Designing a minibinder against biotin carboxyl carrier protein

A leucine on a strand, with acidic residues close by on both sides, marks this site on the biotin carboxyl carrier protein of acetyl-CoA carboxylase from Secundilactobacillus.

Target sequence: METSEMQAIMQLMAENGISKLKYQQKDETLELTRESTTPEVQPVANTSVQPAQANTAASTAQTINAKFVGTFYTSGNPDDDPFVKVGDTVKAGQTVAVIEAMKMMNNVVAPQDGRITKVLAANEDLVEFDQPLFEFESL

Starting 80-residue minibinder: SRRVRRLIRELERIIRELKRAPRGRRLLYLLKAMIAYRKLKERYIEEAYRAGPRAPSPEMREYFREIKRLKREIDREANQ

Structure prediction before any mutation:
Amino acid sequence: METSEMQAIMQLMAENGISKLKYQQKDETLELTRESTTPEVQPVANTSVQPAQANTAASTAQTINAKFVGTFYTSGNPDDDPFVKVGDTVKAGQTVAVIEAMKMMNNVVAPQDGRITKVLAANEDLVEFDQPLFEFESL
Amino acid sequence: SRRVRRLIRELERIIRELKRAPRGRRLLYLLKAMIAYRKLKERYIEEAYRAGPRAPSPEMREYFREIKRLKREIDREANQ
Repeated sequence: METSEMQAIMQLMAENGISKLKYQQKDETLELTRESTTPEVQPVANTSVQPAQANTAASTAQTINAKFVGTFYTSGNPDDDPFVKVGDTVKAGQTVAVIEAMKMMNNVVAPQDGRITKVLAANEDLVEFDQPLFEFESL
Repeated sequence: SRRVRRLIRELERIIRELKRAPRGRRLLYLLKAMIAYRKLKERYIEEAYRAGPRAPSPEMREYFREIKRLKREIDREANQ
């Protein structure tokens, strides 16, 4: 719309590290994308020692729960497609989401082979410890 | 914490301004709301980590619910 308003929006995005902004209204979709240089430092996958695999609850539906309080992301980068969608088959150890907290990225991984049946959290949501993030069926 | 409560009130104020904003300014106020939401989340997360691995207090659970509600309001405004 106005050049000055666009500049203000771009300034705010730059100051806050926002590379993409979507705005959707009825028949209109406005998406602003800042070209960002690649972050050189990959998010360090601090999924060091994770022994949480002995889950003996043999119910018909299983969940993948948050192990940290943080911000839930469905993709590794704002411009990327989600790691998984409903209906996708996943393997044990496959990354299905990321939780960011205290500037650290933590992979959310499938605990075993299965198929994603629901996504229970939205991108950029605040999630709490032990909150269900996905439902899945073991294969 | 009084700081999380203050940030909640600030975000509520910005959302009210977004609802009243002229059409030409809605994108600006929407962006302001998202920025305030991110600051609120960061503060909540910091306080949750400072409290350690224990279950959250009743106060922190209340803040969690409020933050989730405010995000839904932002999303609703973005889809008008």

All structures and outcomes here are computed, with each verdict resting on a modelled interface rather than an experiment.

That leucine, target L126, initially meets K41, Y44 and I45 from the binder's helix 2, and F64 and I67 from helix 3. The early part of helix 2 lies against the target's N-terminal region. Each trial edits the template, meaning the best binder so far.

1. Q: What does L28A/K41R do in helix 2? A: It is predicted to improve binding, and becomes the template. Binder R41 keeps the lysine's contact with target L126 and its hydrogen bonds to T71 and the E124 backbone, while adding packing on T71 and a salt bridge to E124. A28 gives up only glancing contacts. Arginine's broad charged group plausibly suits this polar spot, though neither edit is tested alone.

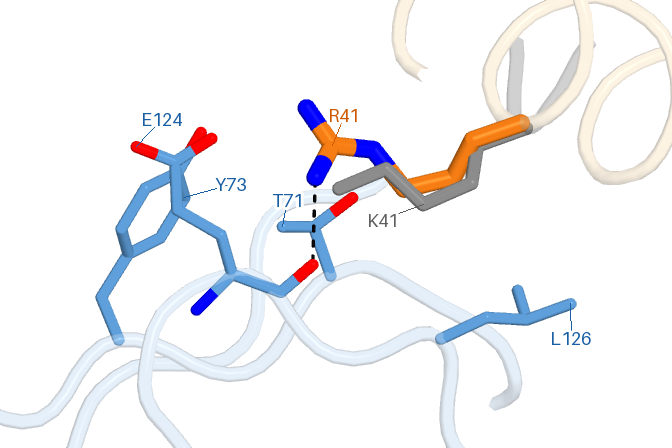
K41R beside target T71, Y73, E124 and L126, with the old side chain gray, the new one orange and target residues blue. Here and below, any dashes link polar atoms that lie close in one sampled model; the text goes by what most predictions agree on, which may be fewer bonds.

2. Q: How does I45V/Q80S fare? A: It is far inferior by the score. In helix 2, the shorter valine still meets target G70 and A101 but no longer reaches L126. Binder Y37 loses its hydrogen bonds to the target backbone, and R41 its salt bridge. Terminal residue 80 only grazes the target either way, so the lost packing is the likelier cause.

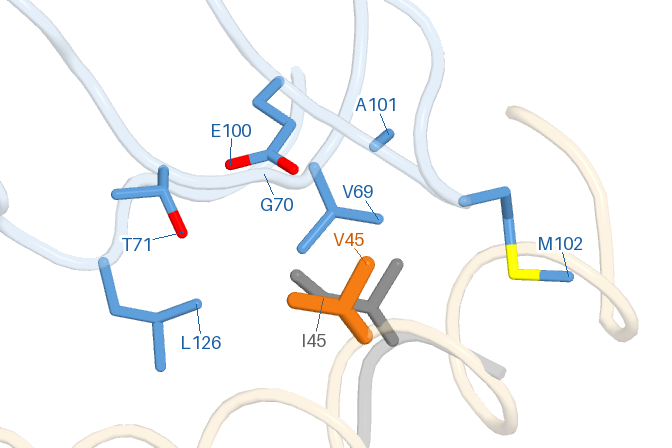
I45V near target G70, A101 and L126.

3. Q: What follows from E42V/I67L? A: A much weaker binder is expected. Position 42 in helix 2 loses a faint contact with target K103, while L67 in helix 3 rests on target L126 as isoleucine does. Binder Y37 loses both hydrogen bonds, but the contacts at the edited positions do not explain so large a drop.

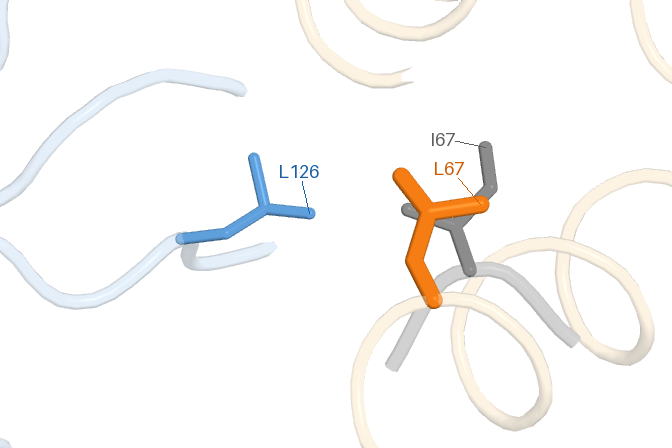
I67L beside target L126.

4. Q: What about L27Y/R38F in helix 2? A: The pair is computed to be unfavorable. Binder L27 sits among target M1, I9, L21, Y23 and L32; the bulkier tyrosine keeps only M1 and adds a backbone hydrogen bond with E5. Uncharged F38 cannot replace the arginine's salt bridge to target E124 and finds no lasting contact. The binder shifts position.

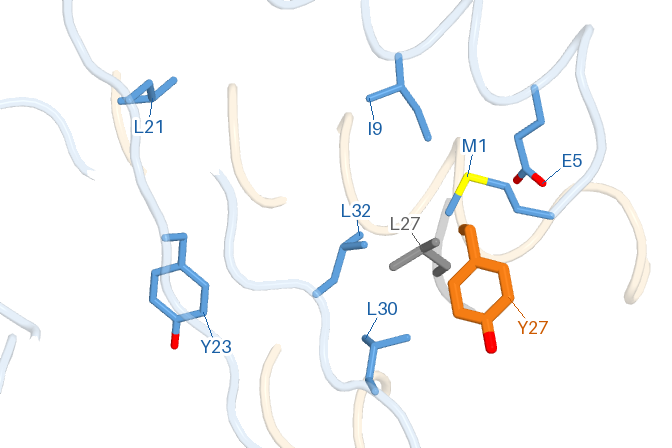
L27Y with target M1, E5, I9, L21 and Y23.

5. Q: How does R41K/K71A compare? A: It is predicted to impair binding greatly. Lysine at 41 loses the hydrogen bond to target T71 and the salt bridge to E124. In helix 3, alanine removes K71's salt bridge to target D125 and its hydrogen bond to the N123 backbone. Both helices probably loosen their hold on this acidic stretch.

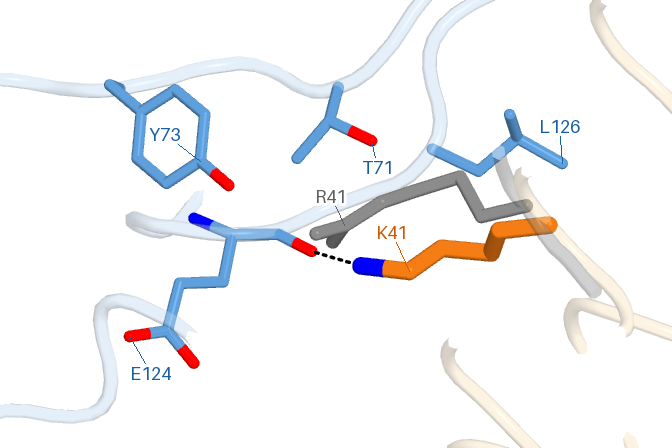
R41K beside target T71, Y73, E124 and L126.

6. Q: What is the effect of E46F/K71L? A: The variant is far inferior by the score. F46 in helix 2 meets target M102, as the glutamate does. L71 trades the lysine's contacts with target N123, E124 and D125 for packing against target R34, and the binder moves. As in trial 5, the missing positive charge is a plausible cause.

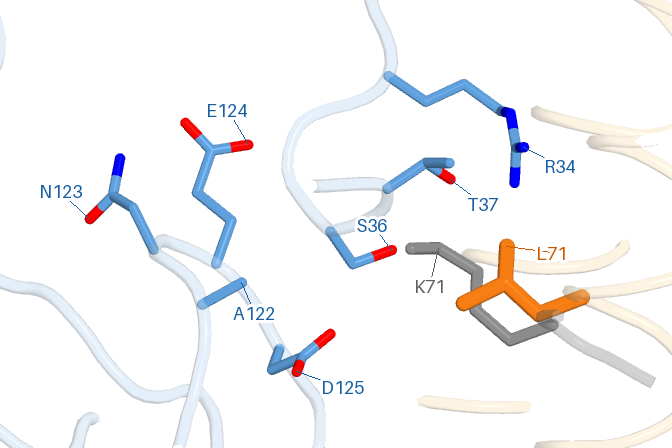
K71L with target R34, N123, E124 and D125.

7. Q: What happens with Y44F/A78L? A: It is computed to be strongly unfavorable. F44 in helix 2 keeps target L126 and adds V69, while position 78 in helix 3 loses its light touch on target K22, Y23 and Q24. Binder L30 and L31 also lose target L21. These changes do not show whether the missing hydroxyl or the larger leucine matters more.

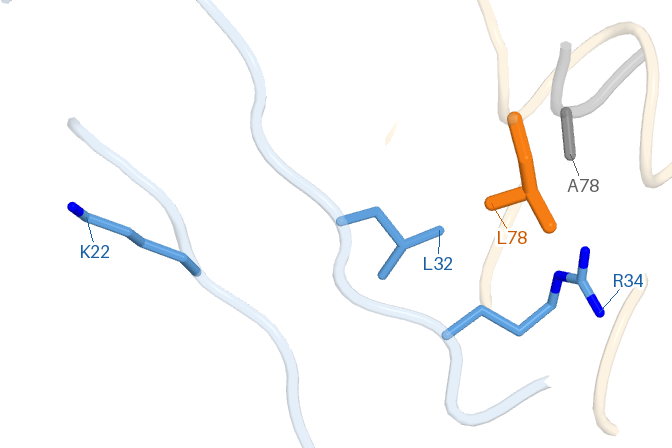
A78L with target K22, L32 and R34.

8. Q: What does P58R/I67T do in helix 3? A: It is superior by the score and is carried forward. T67 preserves the contact with target L126, and position 58 has no stable partner before or after. In the binder's loop, P53 now meets target V69 and R54 meets target F129, so the benefit may be indirect, through the seating of that loop.

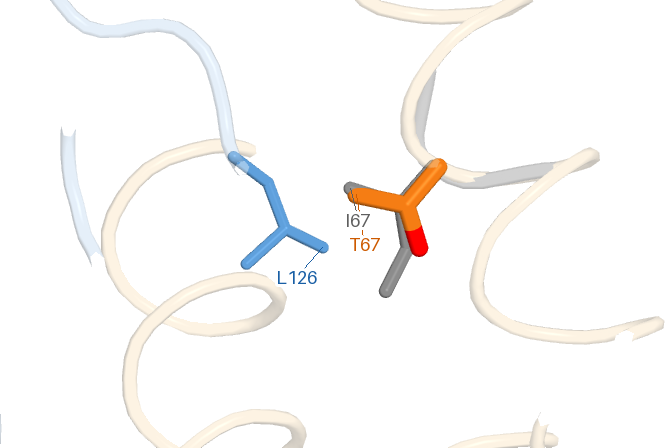
I67T beside target L126.

9. Q: How does I35K/Y49P fare in helix 2? A: It is expected to be a much weaker binder. Binder Y49 lies against target V69, A101 and M102 and hydrogen-bonds to the V69 backbone, whereas proline merely brushes V69 and may distort the helix. K35 loses the isoleucine's contact with target N16, and the binder settles differently.

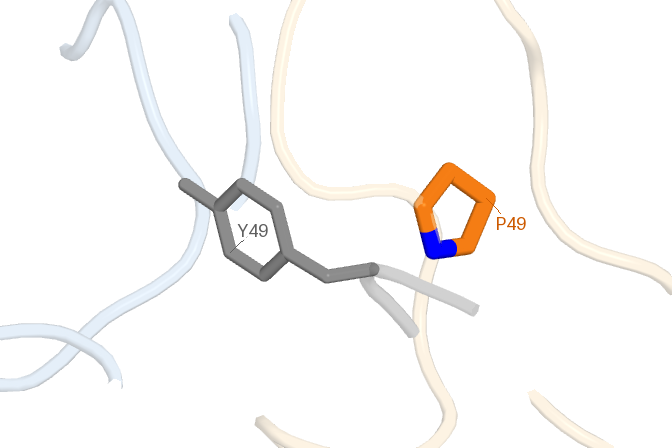
Y49P, with the old binder laid onto the new pose and no target residue near enough to draw.

10. Q: What comes of R41L/P53R? A: It is predicted to impair binding severely. The variant cannot be placed reliably, so its contacts are unknown. Leucine cannot supply R41's polar bonds to target T71 and E124, a likely cost, although the loop edit also replaces a proline that rests on target V69.

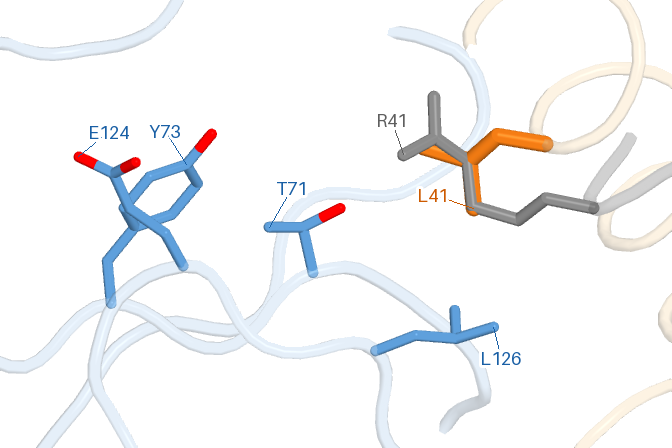
R41L with target T71, Y73, E124 and L126.

11. Q: And R38W/K71F? A: This pair is computed to be highly unfavorable, and leaves the binder's placement uncertain. In the template, R38 pairs with target E124 from helix 2, and K71 with target D125 from helix 3. Neutral aromatic rings can form neither salt bridge, which probably explains the result.

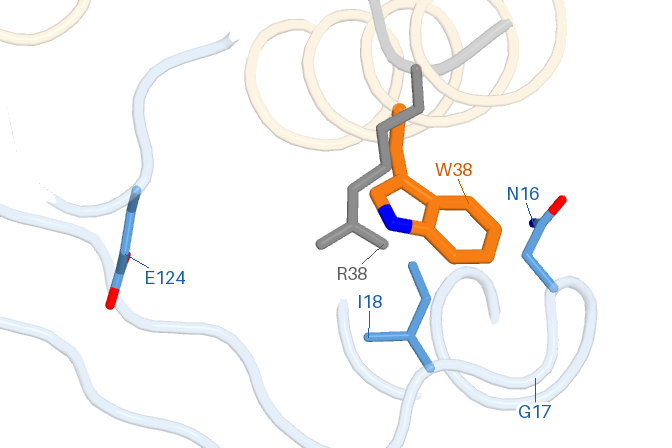
R38W with target N16, G17, I18 and E124.

12. Q: Where does L27A/Q80Y stand? A: It is inferior by the score. Alanine in helix 2 only skims the hydrophobic N-terminal patch that leucine covers. At the binder's end, Y80 loses a backbone-to-backbone hydrogen bond with target Q24. The loop contacts with target V69 and F129 also disappear, so several losses may contribute.

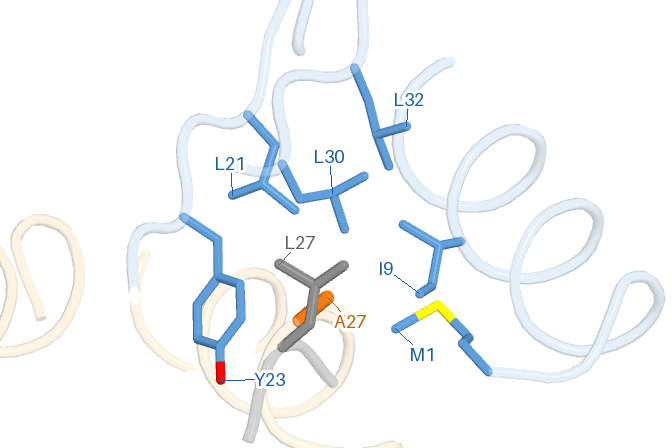
L27A with target M1, I9, L21, Y23, L30 and L32.

13. Q: What does R41Q/E77L do? A: A far weaker binder is expected. Glutamine keeps the hydrogen bond to target T71 and the packing on L126, but loses both links to E124, and the binder changes position. L77 in helix 3 gives up only a marginal contact with target Y23. This suggests that R41's hold on E124 matters.

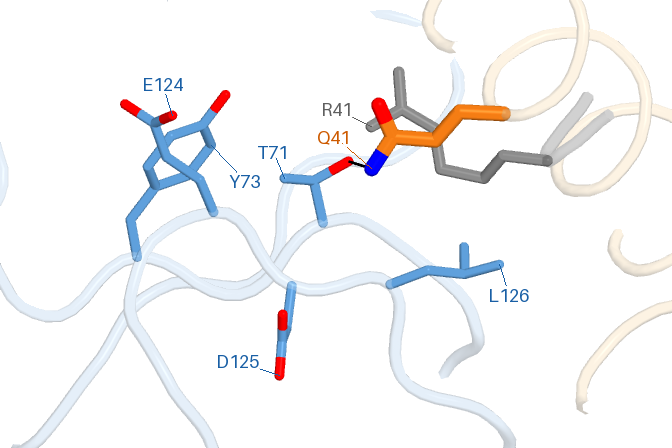
R41Q beside target T71, E124, D125 and L126.

14. Q: How does L31R/F64V compare? A: It is computed to be favorable and becomes the template. R31 in helix 2 gives up the leucine's packing on target I9, L12, M13 and L21. In helix 3, V64 loses target V127 but keeps L126 and E128, while binder K68 gains a salt bridge to target E128 and a hydrogen bond to Q131. The smaller valine may make room for K68, though the two edits cannot be separated.

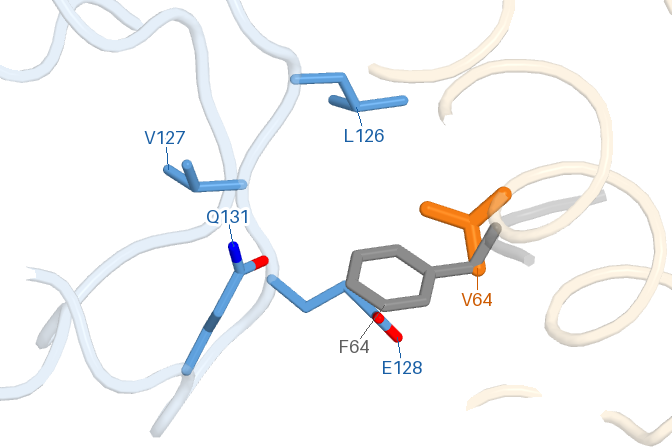
F64V beside target L126, V127, E128 and Q131.

15. Q: What is the effect of Y44L/D75Y? A: It is predicted to impair binding sharply, and no dependable arrangement emerges. In the template, Y44 in helix 2 contacts target L126, and D75 in helix 3 sits near the like charge of target D125. Any relief from removing that charge is apparently outweighed by losing the ring at 44, adding bulk at 75, or both.

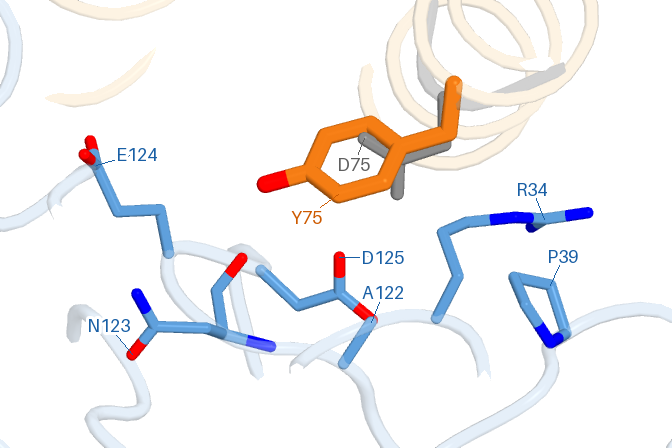
D75Y, with the variant laid onto the template's pose, near target R34, N123, E124 and D125.

16. Q: What happens with R38K/Y44S in helix 2? A: The variant is far inferior by the score. K38 retains the salt bridge to target E124, but the small serine scarcely reaches target L126. The binder shifts, losing P53's packing on target V69 and K68's on target E128. Reduced cover of L126 is the more evident explanation.

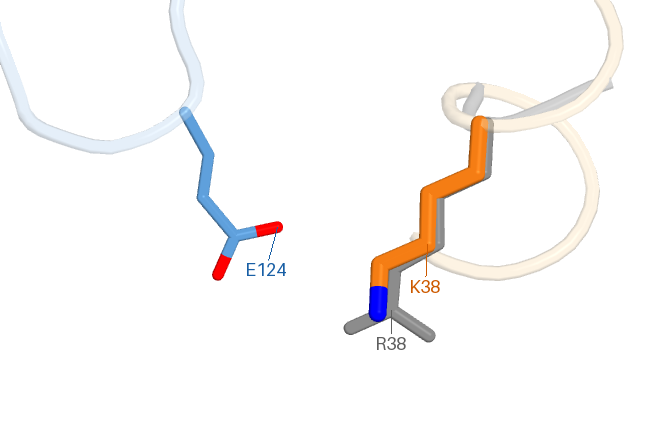
R38K near target E124, with the old binder laid onto the new pose.

The best design comes from trial 14 and carries L28A/L31R/K41R/P58R/F64V/I67T. It is expected to be a much stronger binder than the start.

Final sequence: SRRVRRLIRELERIIRELKRAPRGRRLAYLRKAMIAYRKLRERYIEEAYRAGPRAPSREMREYVRETKRLKREIDREANQ

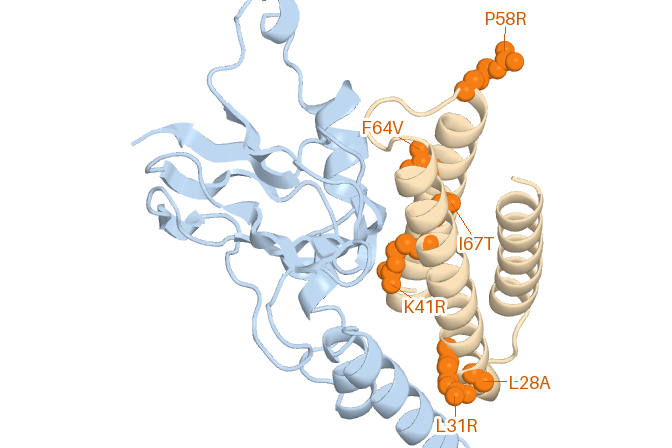
The whole final complex, with the target pale blue, the binder pale orange and side chains that differ from the start as orange spheres.

The predictions favor a binder that covers target L126 and sets positive charges against the acidic residues around it. Binder R41 does both, reaching target T71, E124 and L126, while R38, K71 and K68 pair with target E124, D125 and E128 respectively. Around L126, the preferred set is tyrosine at binder position 44 and isoleucine at 45, with compact, branched valine and threonine at 64 and 67. Binder Y37 and Y49 hydrogen-bond to the target backbone, and Y49 also covers target V69, A101 and M102. Packing on the target's N-terminal region appears dispensable in the final design.

Because the edits come in pairs, single-position advice is inference. With that caveat, the predictions argue against neutral residues at binder positions 38, 41 and 71, smaller side chains at 44 and 45, and proline at 49.